The target is the Flp pilus assembly protein RcpC/CpaB domain-containing protein from Vibrio, possibly a single domain of it.

Target sequence: MKLNLKWLAVASLLAGPAHAAYEIQTTKGFEQTSHIYTGDTIREVGSINSFQTSGEIIVSVESAHASEVFDTVKQLDVQLVLSIDRSSDTKMVVINAGDKDLLDVQQTLQSLPGVTQVSLSAKQQDRAQ

Starting nanobody, numbered sequentially along the chain: QVQLQESGGGLVQAGGSLRLSCAASGSKNGDYYIGWYRQAPGKEREFVAGINNSGLLIYADSVKGRFTISRDNDTVYLQMNSLKPEDTAVYYCAAFKATDLTDGDNDQYWGQGTQVTVSS

Backbone model:
């Protein structure tokens, strides 16, 4: 009986590894969470590395679908910060989620056509990355 | 107008390390997103890593865990560890300033590039 395969199949219905479950730092240590906000210290489940969220989210998207990302950012009432080329046919779109739940924003953007990656940004620290 | 100067390229054996520097002058550094791009012979220029003044750190999947981007005022660094022959490229520093928040349009500034060659 391979319990791991059944569990993995259920857990892997998500679009990609960028949606891996996170843990949030609390006074009791790292705990599972379904909500992440700007300034929270988080880690991916199974990782020893943690980081503090900056509130910025980076969307990698095919250039032909970038306007759908812009429209969704407006609908979510989050701030579009910058759009730059990743390659000749892909863009990185940087947004600031403000006081929104970063996981909700991430999941919404990840579902859009042409979106290949949605990353939560870490706060900059000197030499600490 | 921003001017960018890369340095730190060179020849290194596989498994080795190099540290690239990008010095920015002309405008306040806090107004720009700074990125490293690279272009291998016969390939398109591709994103490597990026940083801004509010703590945004982005890495291409191919360099994650091996490269570290950091910033000290007007200078951005790319520490490259565990170098592989496929990292051989001209590395460009680029600065981006948003000009239109509705579609993320921006002004772009590019350095002249620095050669990194990783021998096997």
């Amino acid at each position: 009986m391979k319990l791991n395969l059944k569990w993995l199949a259920v857990a892997s219905l998500l679009a990609g590894p960028a949606h891996a479950a996170y843990e949030i730092q609390t006074t009791k240590g790292f705990e599972q969470t379904s909500h992440i906000y700007t300034g929270d210290t988080i880690r991916e489940v199974g990782s020893i590395n943690s980081f503090q969220t900056s509130g910025e989210i980076i969307v990698s998207v095919e250039s032909a679908h970038a306007s759908e990302v812009f429209d969704t950012v407006k609908q979510l009432d989050v701030q579009l910060v910058l759009s730059i080329d990743r390659s000749s046919d892909t863009k990185m779109v940087v947004i600031n989620a403000g006081d929104k739940d970063l996981l909700d924003v991430q999941q919404t953007l990840q579902s859009l056509p042409g979106v290949t990656q949605v990353s939560l940004s870490a706060k900059q620290q000197d030499r600490a990355q | 107008q921003v001017q960018l100067q890369e340095s730190g390229g060179g020849l290194v054996q596989a498994g080795g390390s190099l540290r690239l520097s990008c010095a920015a002058s002309g405008s306040k550094n806090g107004d720009y997103y700074i990125g490293w791009y690279r272009q291998a012979p016969g390939k398109e220029r591709e994103f490597v890593a990026g940083i801004n003044n509010s703590g945004l750190l982005i890495y291409a999947d191919s360099v994650k865990g091996r490269f570290t981007i950091s910033r000290d005022n007007d200078t951005v660094y790319l520490q490259m560890n565990s170098l592989k022959p496929e990292d051989t490229a001209v590395y460009y520093c680029a600065a981006f300033k948003a000009t239109d928040l509705t579609d993320g349009d921006n002004d772009q500034y590019w350095g002249q590039g620095t050669q990194v060659t990783v021998s096997s």

All structures and binding effects described here are computed, not measured.

## Candidate 1

With F96->M and D103->G in CDR3, the binder is predicted to perform far worse than the starting template. F96 packs against target L82 and I84, while D103 only grazes target F70 and L80. Losing the aromatic ring may matter, but the candidate has no reliable pose and the mutations cannot be separated.

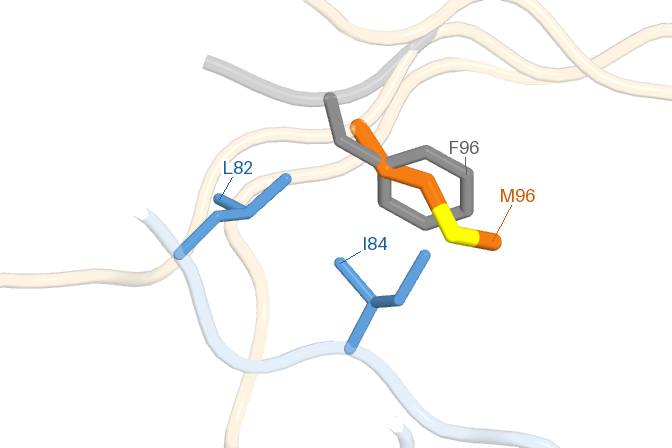
F96->M near target L82 and I84, with the variant laid onto the earlier pose (old side chain gray, new orange, target blue). The close-ups each come from a single predicted structure, whose polar contacts are dashed; the description keeps to bonds found in a majority of the models.

## Candidate 2

Predicted binding after Y33->E in CDR1 is sharply reduced. The tyrosine rests on target L82, and with glutamate no dependable pose emerges. A negative charge probably suits this hydrophobic spot poorly.

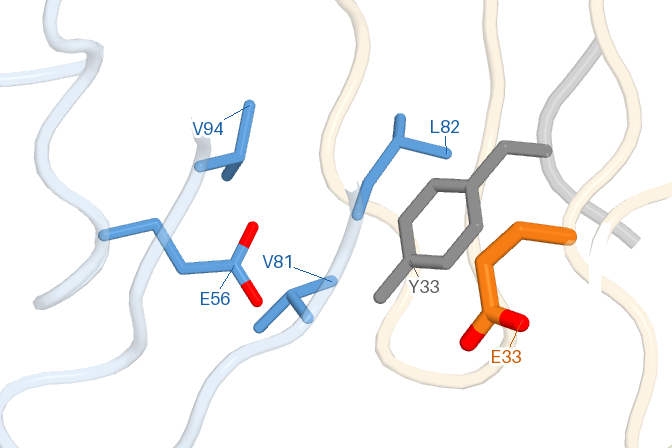
Y33->E with target E56, V81, L82 and V94.

## Candidate 3

Following G55->V in CDR2 and G104->T in CDR3, modelled binding drops steeply. G55 brushes target A122 and Q124, and G104 brushes target L80 and S83. The candidate cannot be placed with confidence. Glycine permits backbone shapes that branched residues resist, so either loop may be strained.

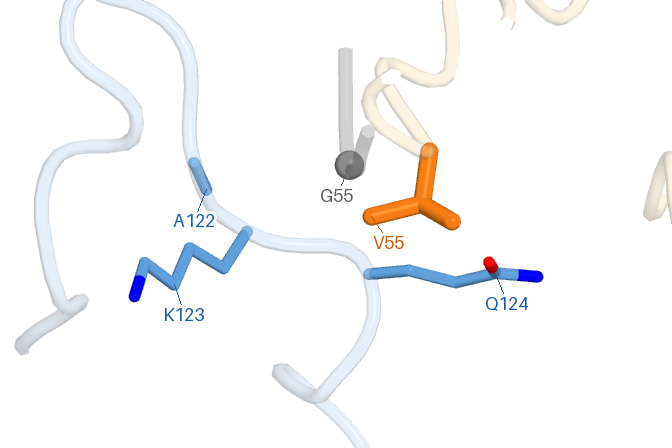
G55->V with target A122, K123 and Q124.

## Candidate 4

The binder with S54->V in CDR2 and G104->A is a much weaker predicted hit than the template, with no trustworthy pose. Valine cannot make the hydrogen bond from S54 to target E56, though the loss of glycine could also be responsible.

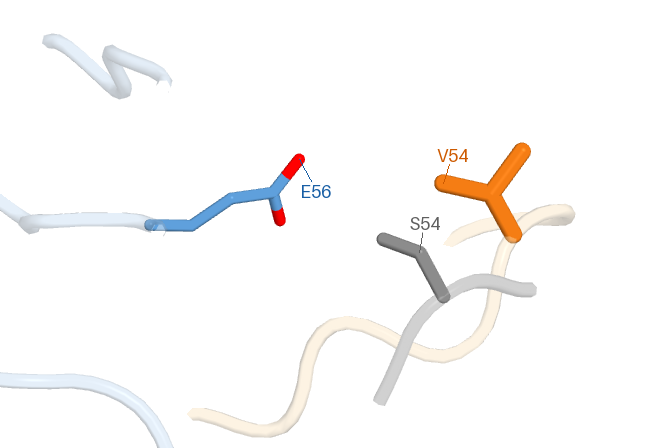
S54->V beside target E56.

## Candidate 5

The form with A98->P and D103->T in CDR3 is predicted to outperform the template. A98 only skims target V81 and L82, whereas proline packs against L82 and may stiffen the loop. T103 stays in light contact with target F70 and L80, but without aspartate's charge. Binder Y33 gains packing on target I84, and F96 loses it on L82. Either mutation could supply the benefit, and both enter the template.

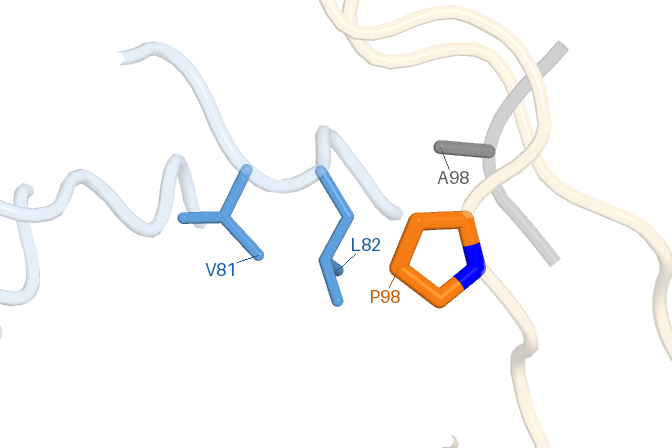
A98->P with target V81 and L82.

## Candidate 6

Modelled binding improves after Y33->T in CDR1 and I58->L in CDR2. Y33, by now lying on target I84 and M92, gives way to a threonine on L82. Binder L58 keeps the packing on target I58 and M92 and adds V94.

The pose shifts, bringing framework F47 onto target I84. Binder N52 loses its hydrogen bond to target E56, while P98 and L101 stop packing on target L82 and V81, respectively. Position 33 evidently need not be aromatic, and threonine may succeed where glutamate fails because it is uncharged. Both mutations are carried forward, their individual shares unknown.

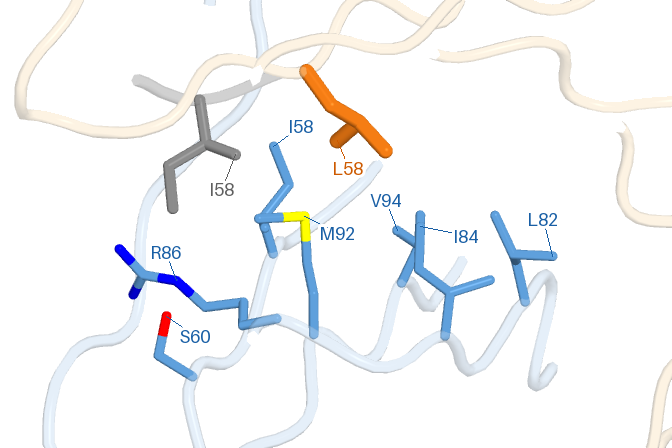
Binder I58->L with target I58, S60, L82, I84, R86, M92 and V94.

## Candidate 7

Following G104->Y, predicted binding is greatly reduced. Glycine sits at the fringe of target F70, L80 and S83, whereas tyrosine packs on F70 in a shifted pose. Since alanine and threonine also appear here in losing candidates, the loop may need glycine itself.

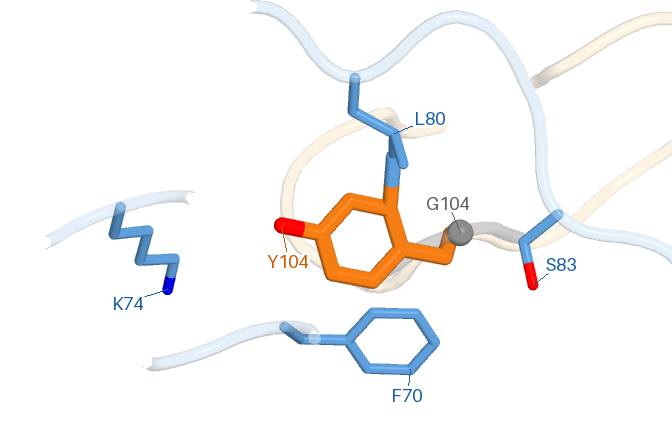
G104->Y with target F70, K74, L80 and S83.

## Candidate 8

With N52->L in CDR2, the binder is a stronger predicted hit than the template. The asparagine no longer has a steady partner, while leucine packs on target L82 and V94. Binder S54 regains its hydrogen bond to target E56 and L56 gains packing on target I58, although framework E44 loses its bond to the target S88 backbone. Replacing an idle polar group with a hydrophobic one likely completes the packing on these strands. L52 joins the template.

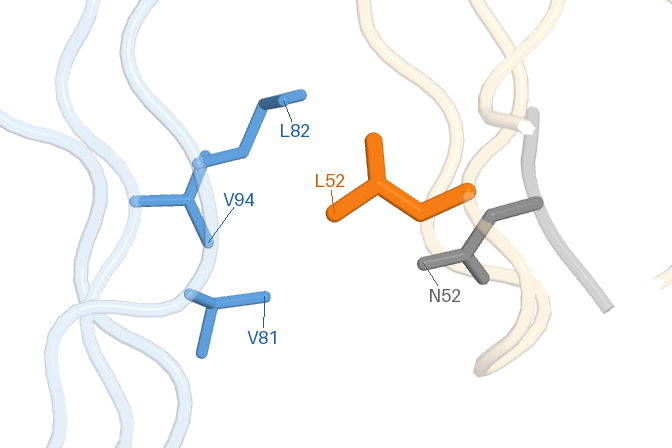
N52->L with target V81, L82 and V94.

## Candidate 9

The form with L101->R and G104->F in CDR3 is predicted to fall far below the template. L101 only grazes target L80 and V81; arginine forms a salt bridge with target D77, while F104 merely brushes S83. In the shifted pose, binder L52 reaches target V81 and D61 engages R86. However, framework Y37, E44 and F47 lose their hydrogen bonds to target D85, S88 and R86, respectively, which probably outweighs the gains.

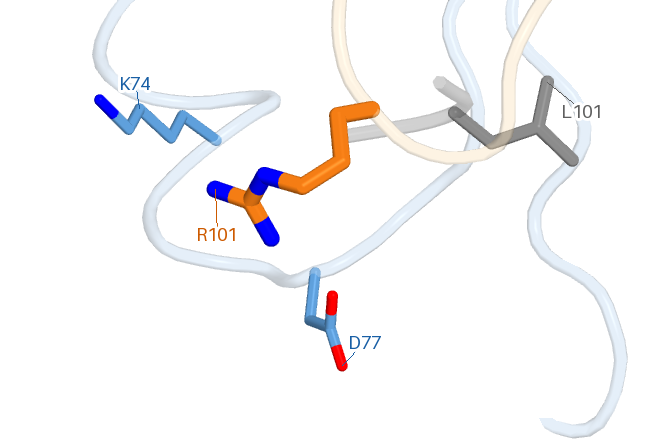
L101->R with target K74 and D77, the old binder laid onto the new pose.

## Candidate 10

Computed binding after T103->W is much reduced. Threonine scarcely meets target F70, whereas tryptophan packs on F70 and L80. The pose moves, again bringing binder L52 to target V81 and D61 to R86, but T33 leaves target L82 and the Y37 and E44 hydrogen bonds break. The large ring seems to gain its contacts by displacing the rest of the binder.

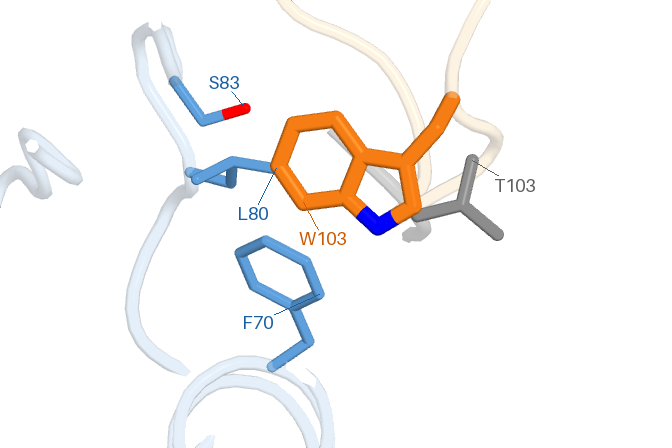
T103->W with target F70, L80 and S83.

## Candidate 11

Following L101->W and G104->L, modelled binding falls heavily. W101 turns a glancing contact into packing on target K74 and L80, while L104 finds no steady partner. The pose shifts and binder D61 packs on target R86, but the T33 packing and the Y37 and E44 hydrogen bonds are again lost, a likely source of the decline.

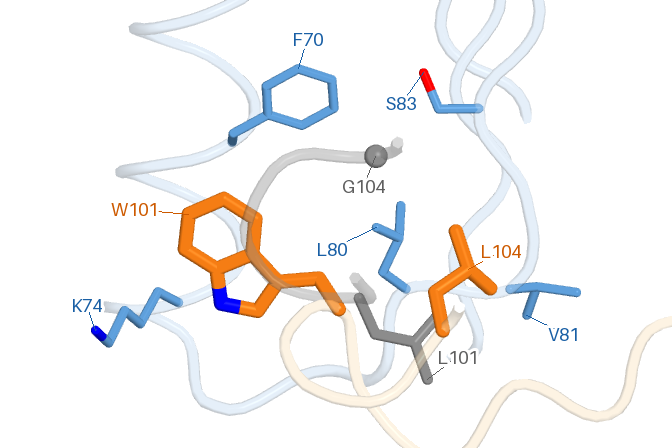
L101->W and G104->L with target F70, K74, L80, V81 and S83.

## Candidate 12

The binder with L52->F and L58->F in CDR2 is a far weaker predicted hit. Both rings retain the leucines' partners, with F52 adding target M92 and F58 adding target R86. Binder F96 and N106 gain packing on target L82, but F47 loses I84 and L56 loses V94. The contacts do not explain so large a drop, though crowding is possible.

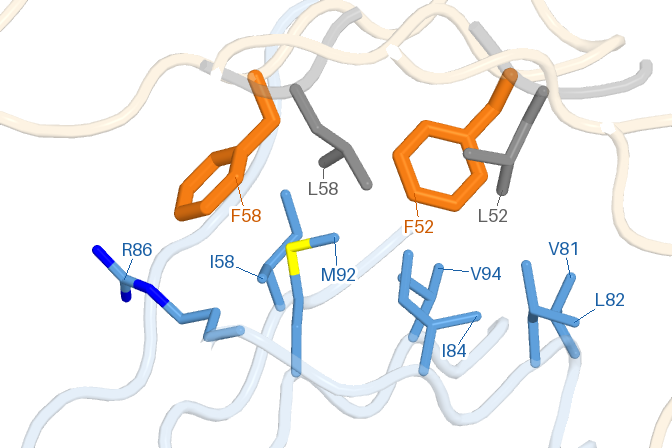
L58->F and L52->F with target I58, V81, L82, I84, R86, M92 and V94.

## Candidate 13

The form with S54->G and L56->P in CDR2 is predicted to perform worse than the template. Glycine gives up the hydrogen bond to target E56. Proline still packs on E56 but misses target I58 and V94, which leucine covers. New packing of binder L57 on target Q124 apparently does not compensate.

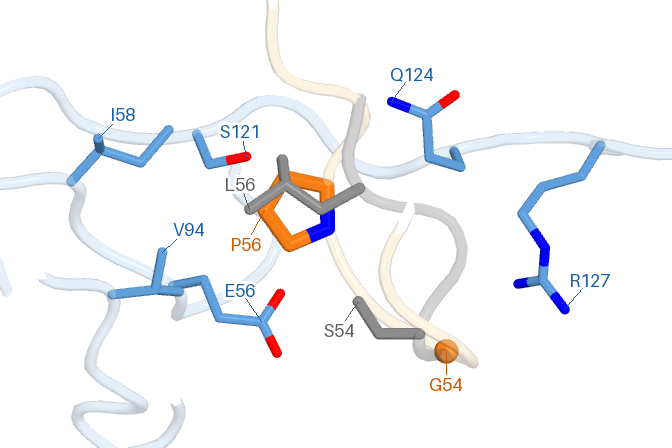
L56->P and S54->G with target E56, I58, V94, S121, Q124 and R127.

## Candidate 14

Predicted binding after L101->W and G104->T is strongly reduced. Unlike leucine, W101 packs on target F70, K74 and L80, while T104 loses even glycine's faint contacts. The pose shifts and binder D61 engages target R86, but the Y37, E44 and F47 hydrogen bonds disappear. Here too, CDR3 contacts seem to come at the framework's expense.

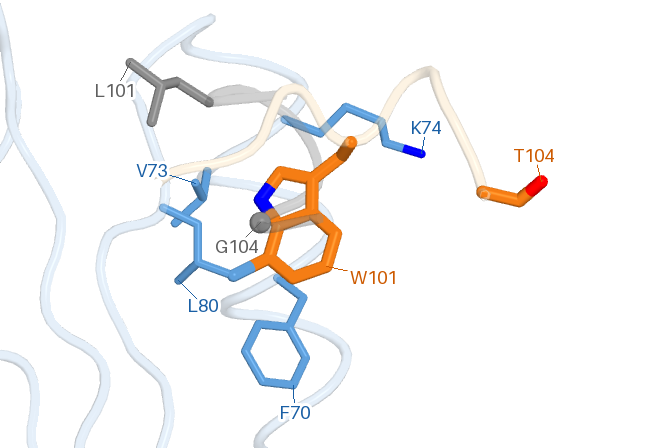
L101->W and G104->T with target F70, V73, K74 and L80, the old binder laid onto the new pose.

## Candidate 15

Following L52->F and S54->F, computed binding is far lower. F52 adds target V81 to leucine's partners, and F54 packs on target E56 and V81 in place of serine's hydrogen bond. Binder F96 and N106 gain L82, while L56 loses V94, as in the other F52 candidate. Crowding at position 52 or covering the E56 carboxylate with a nonpolar ring could be the cause.

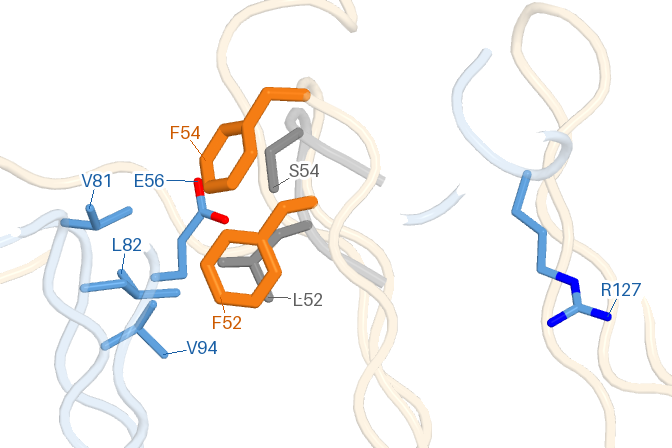
L52->F and S54->F with target E56, V81, L82, V94 and R127.

## Candidate 16

With S54->K and L101->W, the binder is a weaker predicted hit than the template. Lysine forms no salt bridge to replace serine's bond with target E56, and only brushes target R127. W101 packs on target L80 and V81, which leucine merely skims, while binder L52 loses V94. The decline is milder than in the other W101 candidates, perhaps because G104 remains.

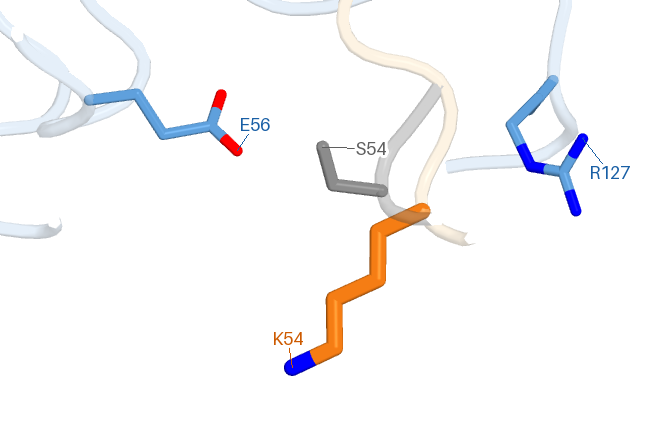
S54->K with target E56 and R127.

## Final design

The best design is candidate 8, carrying Y33->T, N52->L, I58->L, A98->P and D103->T. It is predicted to bind far better than the starting nanobody, with a confidently modelled interface.

Final sequence: QVQLQESGGGLVQAGGSLRLSCAASGSKNGDYTIGWYRQAPGKEREFVAGILNSGLLLYADSVKGRFTISRDNDTVYLQMNSLKPEDTAVYYCAAFKPTDLTTGDNDQYWGQGTQVTVSS

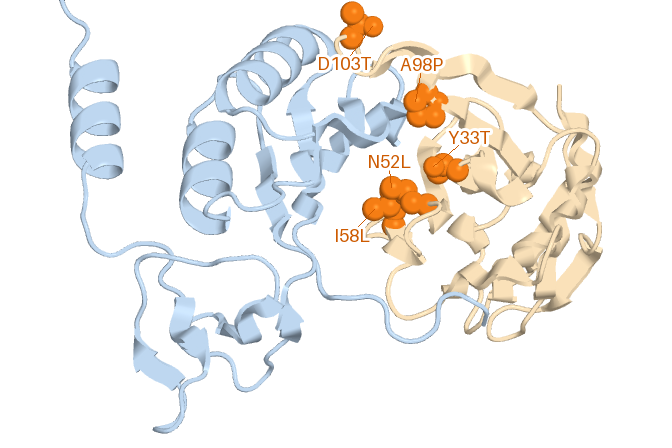
The whole final complex, with the target pale blue, the binder pale orange and side chains that differ from the start as orange spheres.

## What this target wants

The predictions favor moderately sized, uncharged side chains over the hydrophobic strand surface of target I58, L82, I84, M92 and V94. Binder L52, L56 and L58 cover much of it, with T33 on L82 and the aromatic F47 and F96 on I84. Leucine at 52 is the only gain isolated to a single mutation.

Polar contacts surround this patch. Binder Y37, F47 and N106 hydrogen-bond to the target backbone at D85, R86 and S83, respectively, and E44 to S88. Binder D61 forms a salt bridge with target R86, and S70 bonds to the Q129 backbone. At binder position 54, serine's small hydroxyl suits target E56: every replacement loses, although each comes with a second mutation.

The predictions disfavor glutamate at binder position 33, tryptophan at 103, replacement of G104, and the tested combinations with phenylalanine at 52 or 58. Larger CDR3 side chains reaching toward target F70, K74 and L80 repeatedly add contacts yet lower predicted binding, often as the pose shifts and the framework's hydrogen bonds are lost.